The surface covered by this nanobody was built from strands and loops of an alkylphosphonate utilization protein from Bdellovibrionota. It offered a strand with backbone available for hydrogen bonding, hydrophobic and basic side chains, and an acidic loop.

The target sequence was: MSEQNHNCPECNSSNTYPDGNMWACPECFHEWNPQAQDNPGDSTSSSESTPAFLDANGVPLSTGDTVATTKDLKMGKDTIKSGTKVKNIRLLDDPVDGHDIACKLPGHGSIYLKCSVVKKLS

The starting nanobody was: EVQLVESGGGLVQPGGSLRLSCTTSTSIRRFVDVGWYRQAPGKQRELVASIMIADWTEYADSMKGRFTISRDNARNTVFLEMNNLTTEDTAVYYCNAQSNYAYRDSRDYWGQGTQVTVSS

Structure prediction before any mutation:
């Protein structure tokens, strides 16, 4: 357990845990990248950022991507079938009721989705 | 309960301009998409313009840059700026708001409409 975790460089706590591309310390709330320089995913504010938008398989998503639904998504009387292709998604920095994707889907109109229920198509 | 209130309609001469407003009774961010539709007598209701959260806009082809849709989240209001109006733009204009959430529900809301009349 202790050998597999990185100790916090500020307080030397062994209770650290991985959080996205970063490690965090629950004792002093310090966050750091223990191996790589902070190149990937550093595209937002100067403050620390939470993990970006990840699909159901942990693959990063970007605005404009095409995705497919990974399961049937119920929406009142409507159901969006698994495997439905959704083009040109918009990612929301300020999610609405836990939904971080806005998109337009033929036959269903404009909808709010979650990254966790889609997969990126190459 | 959700209400949409349209305003800004009226009588205008050809070549004139109008600005329509649609104010929502709840936070406008609840609606993934808010748009304007119009219906002339004897015709089907047709999309004029819509604006999605994240400022994704769409316009019907016939509006060709004469109309501009915008959103003010602080005022819970969507605007339709209509320029270079012709008699063919005479219709009742309706605000529509879509509240479609995966794993929740799907609802459309409509206002009562505001009349736009373009005549010489």
């Amino acid at each position: 357990m202790s050998e597999q975790n990185h100790n916090c460089p500020e307080c030397n706590s062994s209770n650290t845990y991985p959080d996205g591309n970063m490690w965090a310390c629950p004792e002093c709330f310090h966050e750091w990248n223990p191996q790589a320089q902070d190149n990937p995913g550093d595209s937002t504010s100067s403050s620390e950022s939470t993990p970006a938008f990840l699909d159901a398989n942990g693959v990063p998503l970007s605005t404009g991507d095409t995705v497919a639904t990974t399961k049937d998504l119920k929406m009142g009387k409507d159901t969006i079938k698994s495997g439905t292709k959704v083009k040109n998604i918009r990612l929301l920095d300020d999610p609405v009721d836990g939904h971080d994707i806005a998109c337009k889907l033929p036959g269903h109109g404009s909808i709010y989705l979650k990254c966790s229920v889609v997969k990126k198509l190459s | 309960e959700v209400q949409l209130v349209e305003s800004g309609g009226g009588l205008v001469q050809p070549g004139g301009s109008l600005r329509l407003s649609c104010t929502t009774s709840t936070s406008i961010r609840r609606f993934v998409d808010v748009g304007w539709y119009r219906q002339a007598p004897g015709k089907q209701r047709e999309l004029v313009a819509s604006i999605m959260i994240a400022d994704w806009t769409e316009y019907a082809d016939s509006m060709k840059g004469r109309f501009t849709i915008s959103r003010d989240n602080a005022r819970n209001t969507v605007f339709l700026e209509m320029n270079n109006l012709t008699t063919e733009d005479t219709a009742v204009y309706y605000c529509n708001a879509q509240s479609n959430y995966a794993y929740r529900d799907s609802r459309d809301y409509w206002g009562q409409g505001t009349q736009v009349t373009v005549s010489s």

No experiments were involved, so every structure and binding effect here is a computed prediction. Residues are numbered sequentially along each chain, without an antibody scheme. Each variant was made from the best design so far, called the template.

Swapped into the starting design, p.Asp105Pro boosted predicted binding. In CDR3, aspartate had only grazed target Met75 and Gly76, whereas proline settled against Gly76. Its ring may have favored a suitable loop shape, even though binder Gln98 and Ala102 lost hydrogen bonds to the target. This variant became the template.

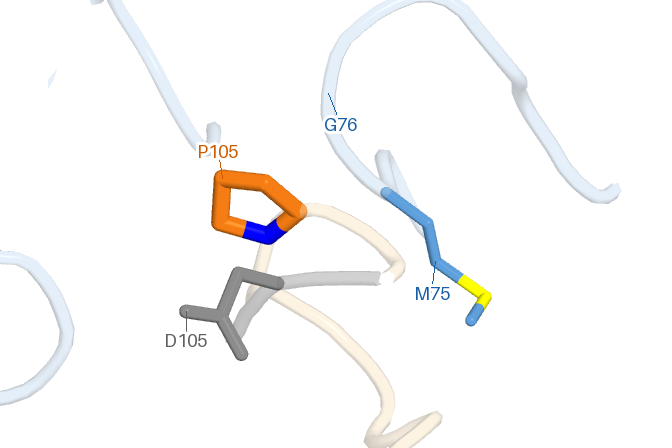
The p.Asp105Pro replacement is shown beside target Met75 and Gly76, with the old side chain gray, the new one orange and target residues blue. Each close-up shows one of several predicted models, with close polar atoms joined by dashes; the text follows the consensus of the predictions, so the two can differ.

Together, p.Asp55Gly + p.Ala102Ile + p.Arg104Tyr weakened modelled binding. Position 55 in CDR2 made no lasting contact either way. In CDR3, Ile102 extended alanine's contact with target Leu73 to Met75, Leu113 and Lys114. Binder Tyr104 met target Glu31 and the Gly76 backbone, but arginine's salt bridge to target Asp97 was gone. That loss may have outweighed the added packing, although the replacements were not separated.

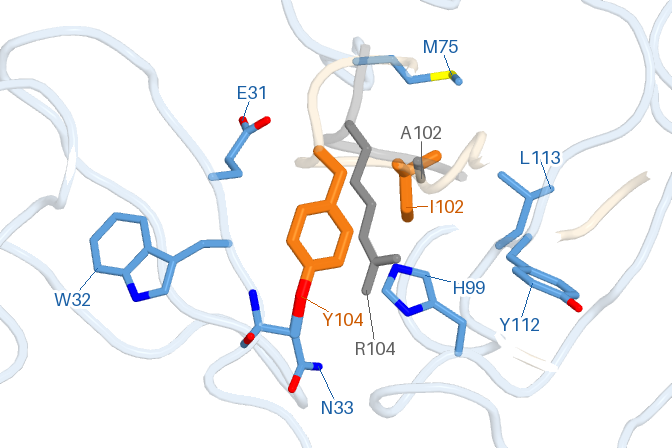
Target residues including Glu31, Met75 and Leu113 surround p.Ala102Ile + p.Arg104Tyr.

In models of the complex, p.Glu58Trp + p.Asn100Phe bound far less favorably than the template. Glu58 in CDR2 had paired with target Lys104, while Asn100 in CDR3 had hydrogen-bonded to the backbone of target Ser110. The variant could not be placed reliably, so blaming the exchange of these polar groups for bulky rings remains an inference.

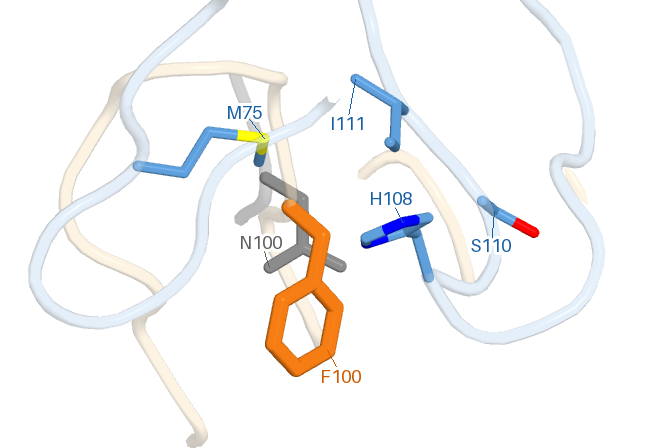
The p.Asn100Phe replacement is overlaid on the template's pose near target Met75, His108, Ser110 and Ile111.

Within the binder, p.Arg104Val sharply decreased predicted affinity and left the binding arrangement uncertain. Short, uncharged valine could not reproduce the salt bridge from CDR3 to target Asp97. Because this replacement came alone, it gave direct reason to think that arginine mattered here.

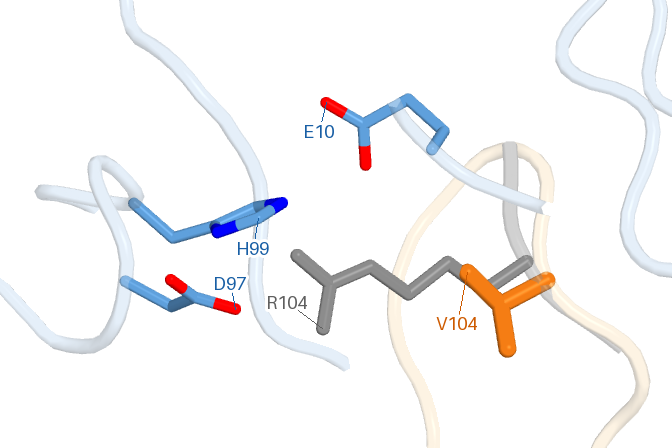
An overlay shows p.Arg104Val with target Glu10, Asp97 and His99.

Against the target, p.Val32Phe was predicted to perform far worse than the template. Val32 in CDR1 had nestled against target Ser110, Ile111 and Tyr112. No dependable complex emerged with phenylalanine, perhaps because its ring needed more room than this strand allowed.

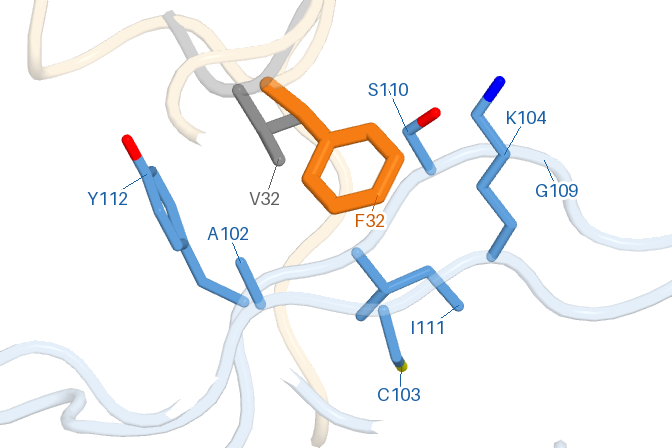
The p.Val32Phe replacement is superimposed beside target Ser110, Ile111 and Tyr112.

The p.Arg29Phe + p.Trp56Phe + p.Tyr101Trp variant was computed to bind much worse. Arg29 in CDR1 had hydrogen-bonded to the backbone of target Asp94, and Trp56 in CDR2 had covered target Asn88, Arg90, Cys103 and Lys104. Tyr101 in CDR3 had rested on target Val96, His99 and Tyr112. Losing arginine's bond or crowding the tyrosine site could have hurt, but with combined replacements and no trustworthy structure, the cause stayed open.

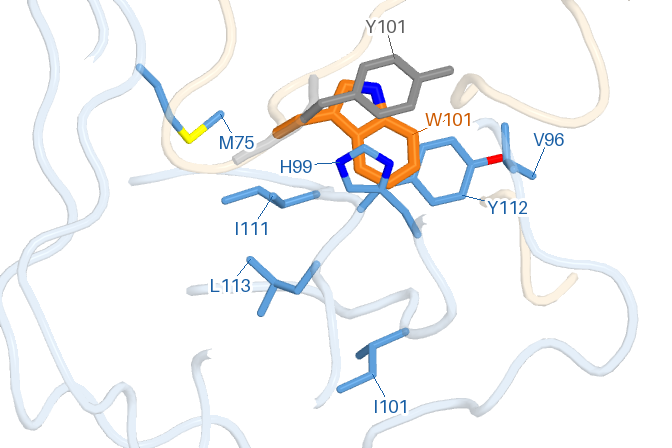
An overlay places p.Tyr101Trp among target Val96, His99 and Tyr112.

Introduced into the template, p.Phe31Asn + p.Asn100Tyr + p.Arg104Asn severely impaired predicted binding, leaving no convincing placement on the target. Phe31 in CDR1 had only brushed target Tyr112. The CDR3 replacements, however, removed the side chains bonding to target Ser110 and Asp97, a plausible explanation consistent with the earlier variants.

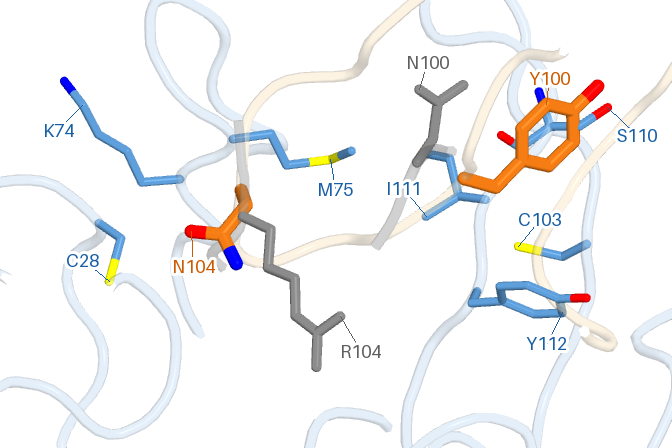
The p.Asn100Tyr + p.Arg104Asn replacements are overlaid near target Lys74, Met75, Ser110 and Tyr112.

The combination p.Trp56Gln + p.Gln98Leu + p.Tyr101Phe improved modelled binding. Gln56 in CDR2 gave up most of tryptophan's packing. In CDR3, Leu98 leaned on target Ser110, where glutamine had held no stable contact, and Phe101 kept the contacts with target Val96, His99 and Tyr112, suggesting that the hydroxyl was dispensable. Binder Asn100 also gained a hydrogen bond to the backbone of target His108. No single replacement could be credited, and all three entered the template.

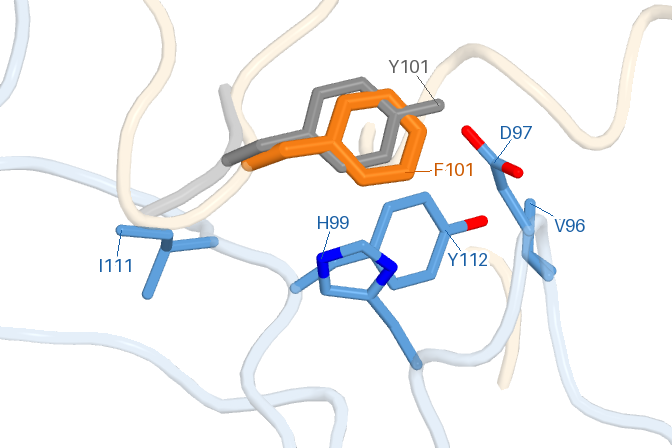
The p.Tyr101Phe replacement appears with target Val96, His99 and Tyr112.

In the computed complex, p.Ile53Val bound about as favorably as the template. The shorter CDR2 side chain kept its contact with target Tyr112 but lost Leu92, which apparently contributed little. The template retained isoleucine.

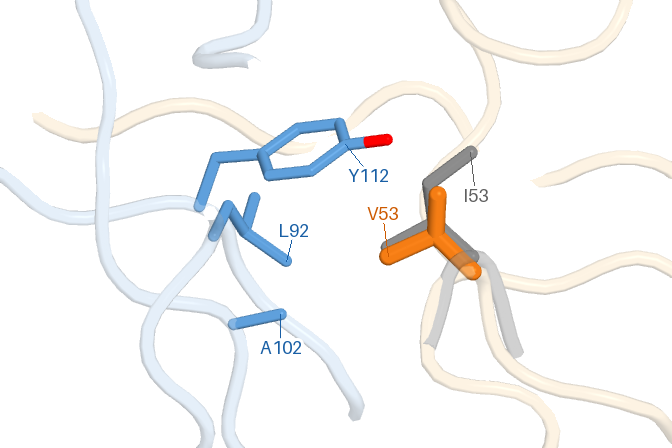
Target Leu92, Ala102 and Tyr112 are drawn around p.Ile53Val.

Within the binder, p.Ile53Val + p.Arg104Tyr decreased expected affinity. Valine again lost touch with target Leu92, but had been roughly neutral alone, which pointed to the tyrosine. Binder Tyr104 hydrogen-bonded to target Asp97 and lay against it and His99, yet these contacts seemed a poor substitute for a charge pair.

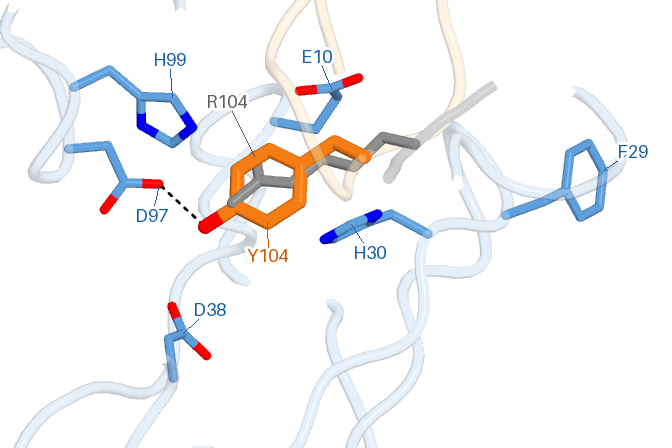
The p.Arg104Tyr replacement is shown with target residues including Asp97 and His99.

Against the target, p.Asp33Glu + p.Tyr103Asp performed far better than the template in the predictions. Glu33 in CDR1 preserved the hydrogen bond and packing with target Ser110. In CDR3, Tyr103 had touched target Leu73 and paired backbones with Lys74, whereas Asp103 hydrogen-bonded to target His99. Binder Pro105 also gained contact with target Met75. A small polar residue may have seated the loop better, although the longer glutamate could also have contributed. Both replacements were carried forward.

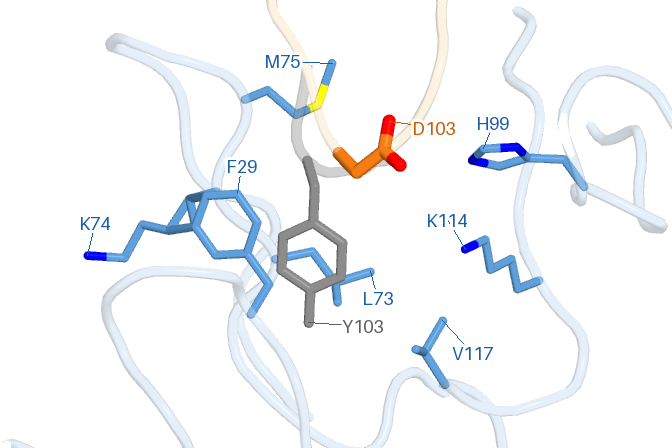
Target Leu73, Lys74, His99 and Lys114 are among the residues drawn around p.Tyr103Asp.

Swapped into this template, p.Leu98Ile + p.Pro105Asp impaired predicted binding. In CDR3, Ile98 scarcely reached target Ser110, and Asp105 kept target Gly76 but exchanged Met75 for Phe29. Looser packing or a more flexible loop may have been responsible, and a new salt bridge between binder Asp103 and target Lys114 did not compensate.

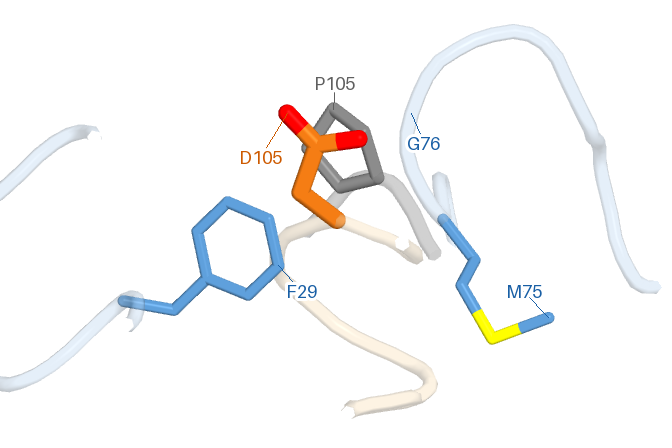
The p.Pro105Asp replacement appears beside target Phe29, Met75 and Gly76.

On its own, p.Ala102Val weakened computed binding. This CDR3 residue kept its backbone hydrogen bond with target Tyr112 and added packing against Leu73 and Leu113, so the contacts did not explain the decline. Taken with the earlier isoleucine variant, the result suggested a preference for a small side chain.

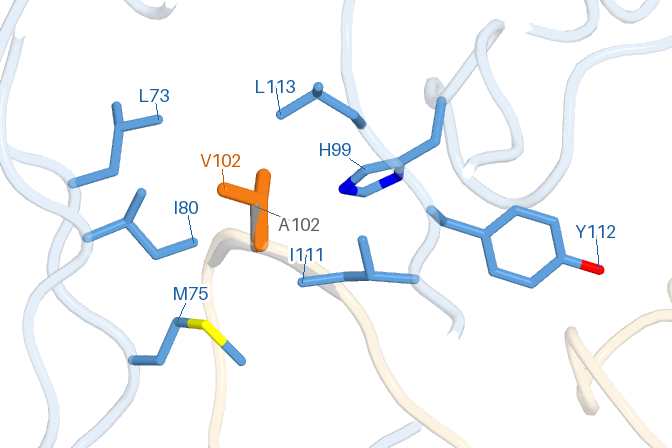
Target Leu73, Tyr112 and Leu113 are shown near p.Ala102Val.

In the modelled complex, p.Val32Leu bound far less favorably than the template. Leucine touched the same target residues as valine, Ser110 through Tyr112, but binder Met52, Gln56 and Leu98 lost their respective contacts with target Ala102, Arg90 and Ser110. As with phenylalanine, extra bulk here may have kept the binder from sitting closely.

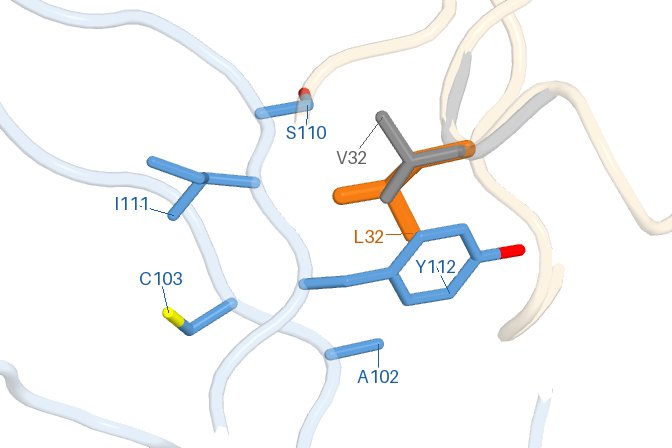
The p.Val32Leu replacement is drawn with target Ala102, Cys103 and Ser110 through Tyr112.

Within the binder, p.Gln56Lys + p.Leu98Tyr lowered predicted affinity. Lys56 lost glutamine's contact with target Arg90, possibly through repulsion between like charges. Binder Tyr98 traded leucine's packing on target Ser110 for a hydrogen bond to the His108 backbone. Either change could have accounted for the result.

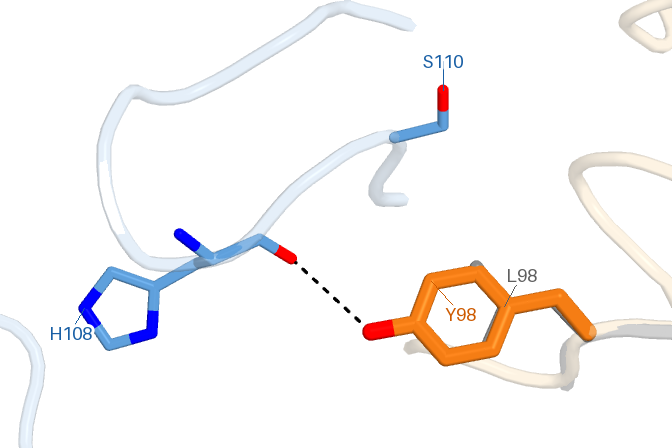
The p.Leu98Tyr replacement is shown beside target His108 and Ser110.

The best design overall carried p.Asp33Glu + p.Trp56Gln + p.Gln98Leu + p.Tyr101Phe + p.Tyr103Asp + p.Asp105Pro. It was predicted to bind far better than the starting nanobody, with a confidently modelled interface.

Its sequence was: EVQLVESGGGLVQPGGSLRLSCTTSTSIRRFVEVGWYRQAPGKQRELVASIMIADQTEYADSMKGRFTISRDNARNTVFLEMNNLTTEDTAVYYCNALSNFADRPSRDYWGQGTQVTVSS

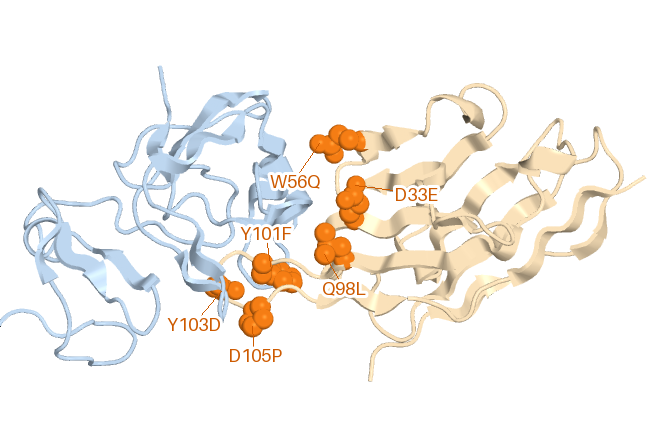
The final complex is shown with the target pale blue, the binder pale orange and side chains that differ from the start as orange spheres.

The predictions favored a binder fitted closely to the target strand from Ser110 to Tyr112. On the binder, that meant compact Val32, hydrogen-bonding Asn100 and small Ala102, whose backbone paired with the strand. Around this core, binder Arg29, Glu58 and Arg104 formed salt bridges with target Asp94, Lys104 and Asp97, respectively, although only Arg104 was tested alone. Proline suited binder position 105, beside target Met75 and Gly76.

With support only from combined replacements, the models also favored binder Glu33 and Leu98 against target Ser110, neutral Gln56 beside target Arg90, aromatic Phe101 over target Val96, His99 and Tyr112, and polar Asp103 near target His99. They argued against enlarging binder positions 32 or 102, removing the positive charge at 104 and, less certainly, placing an aromatic ring at 100.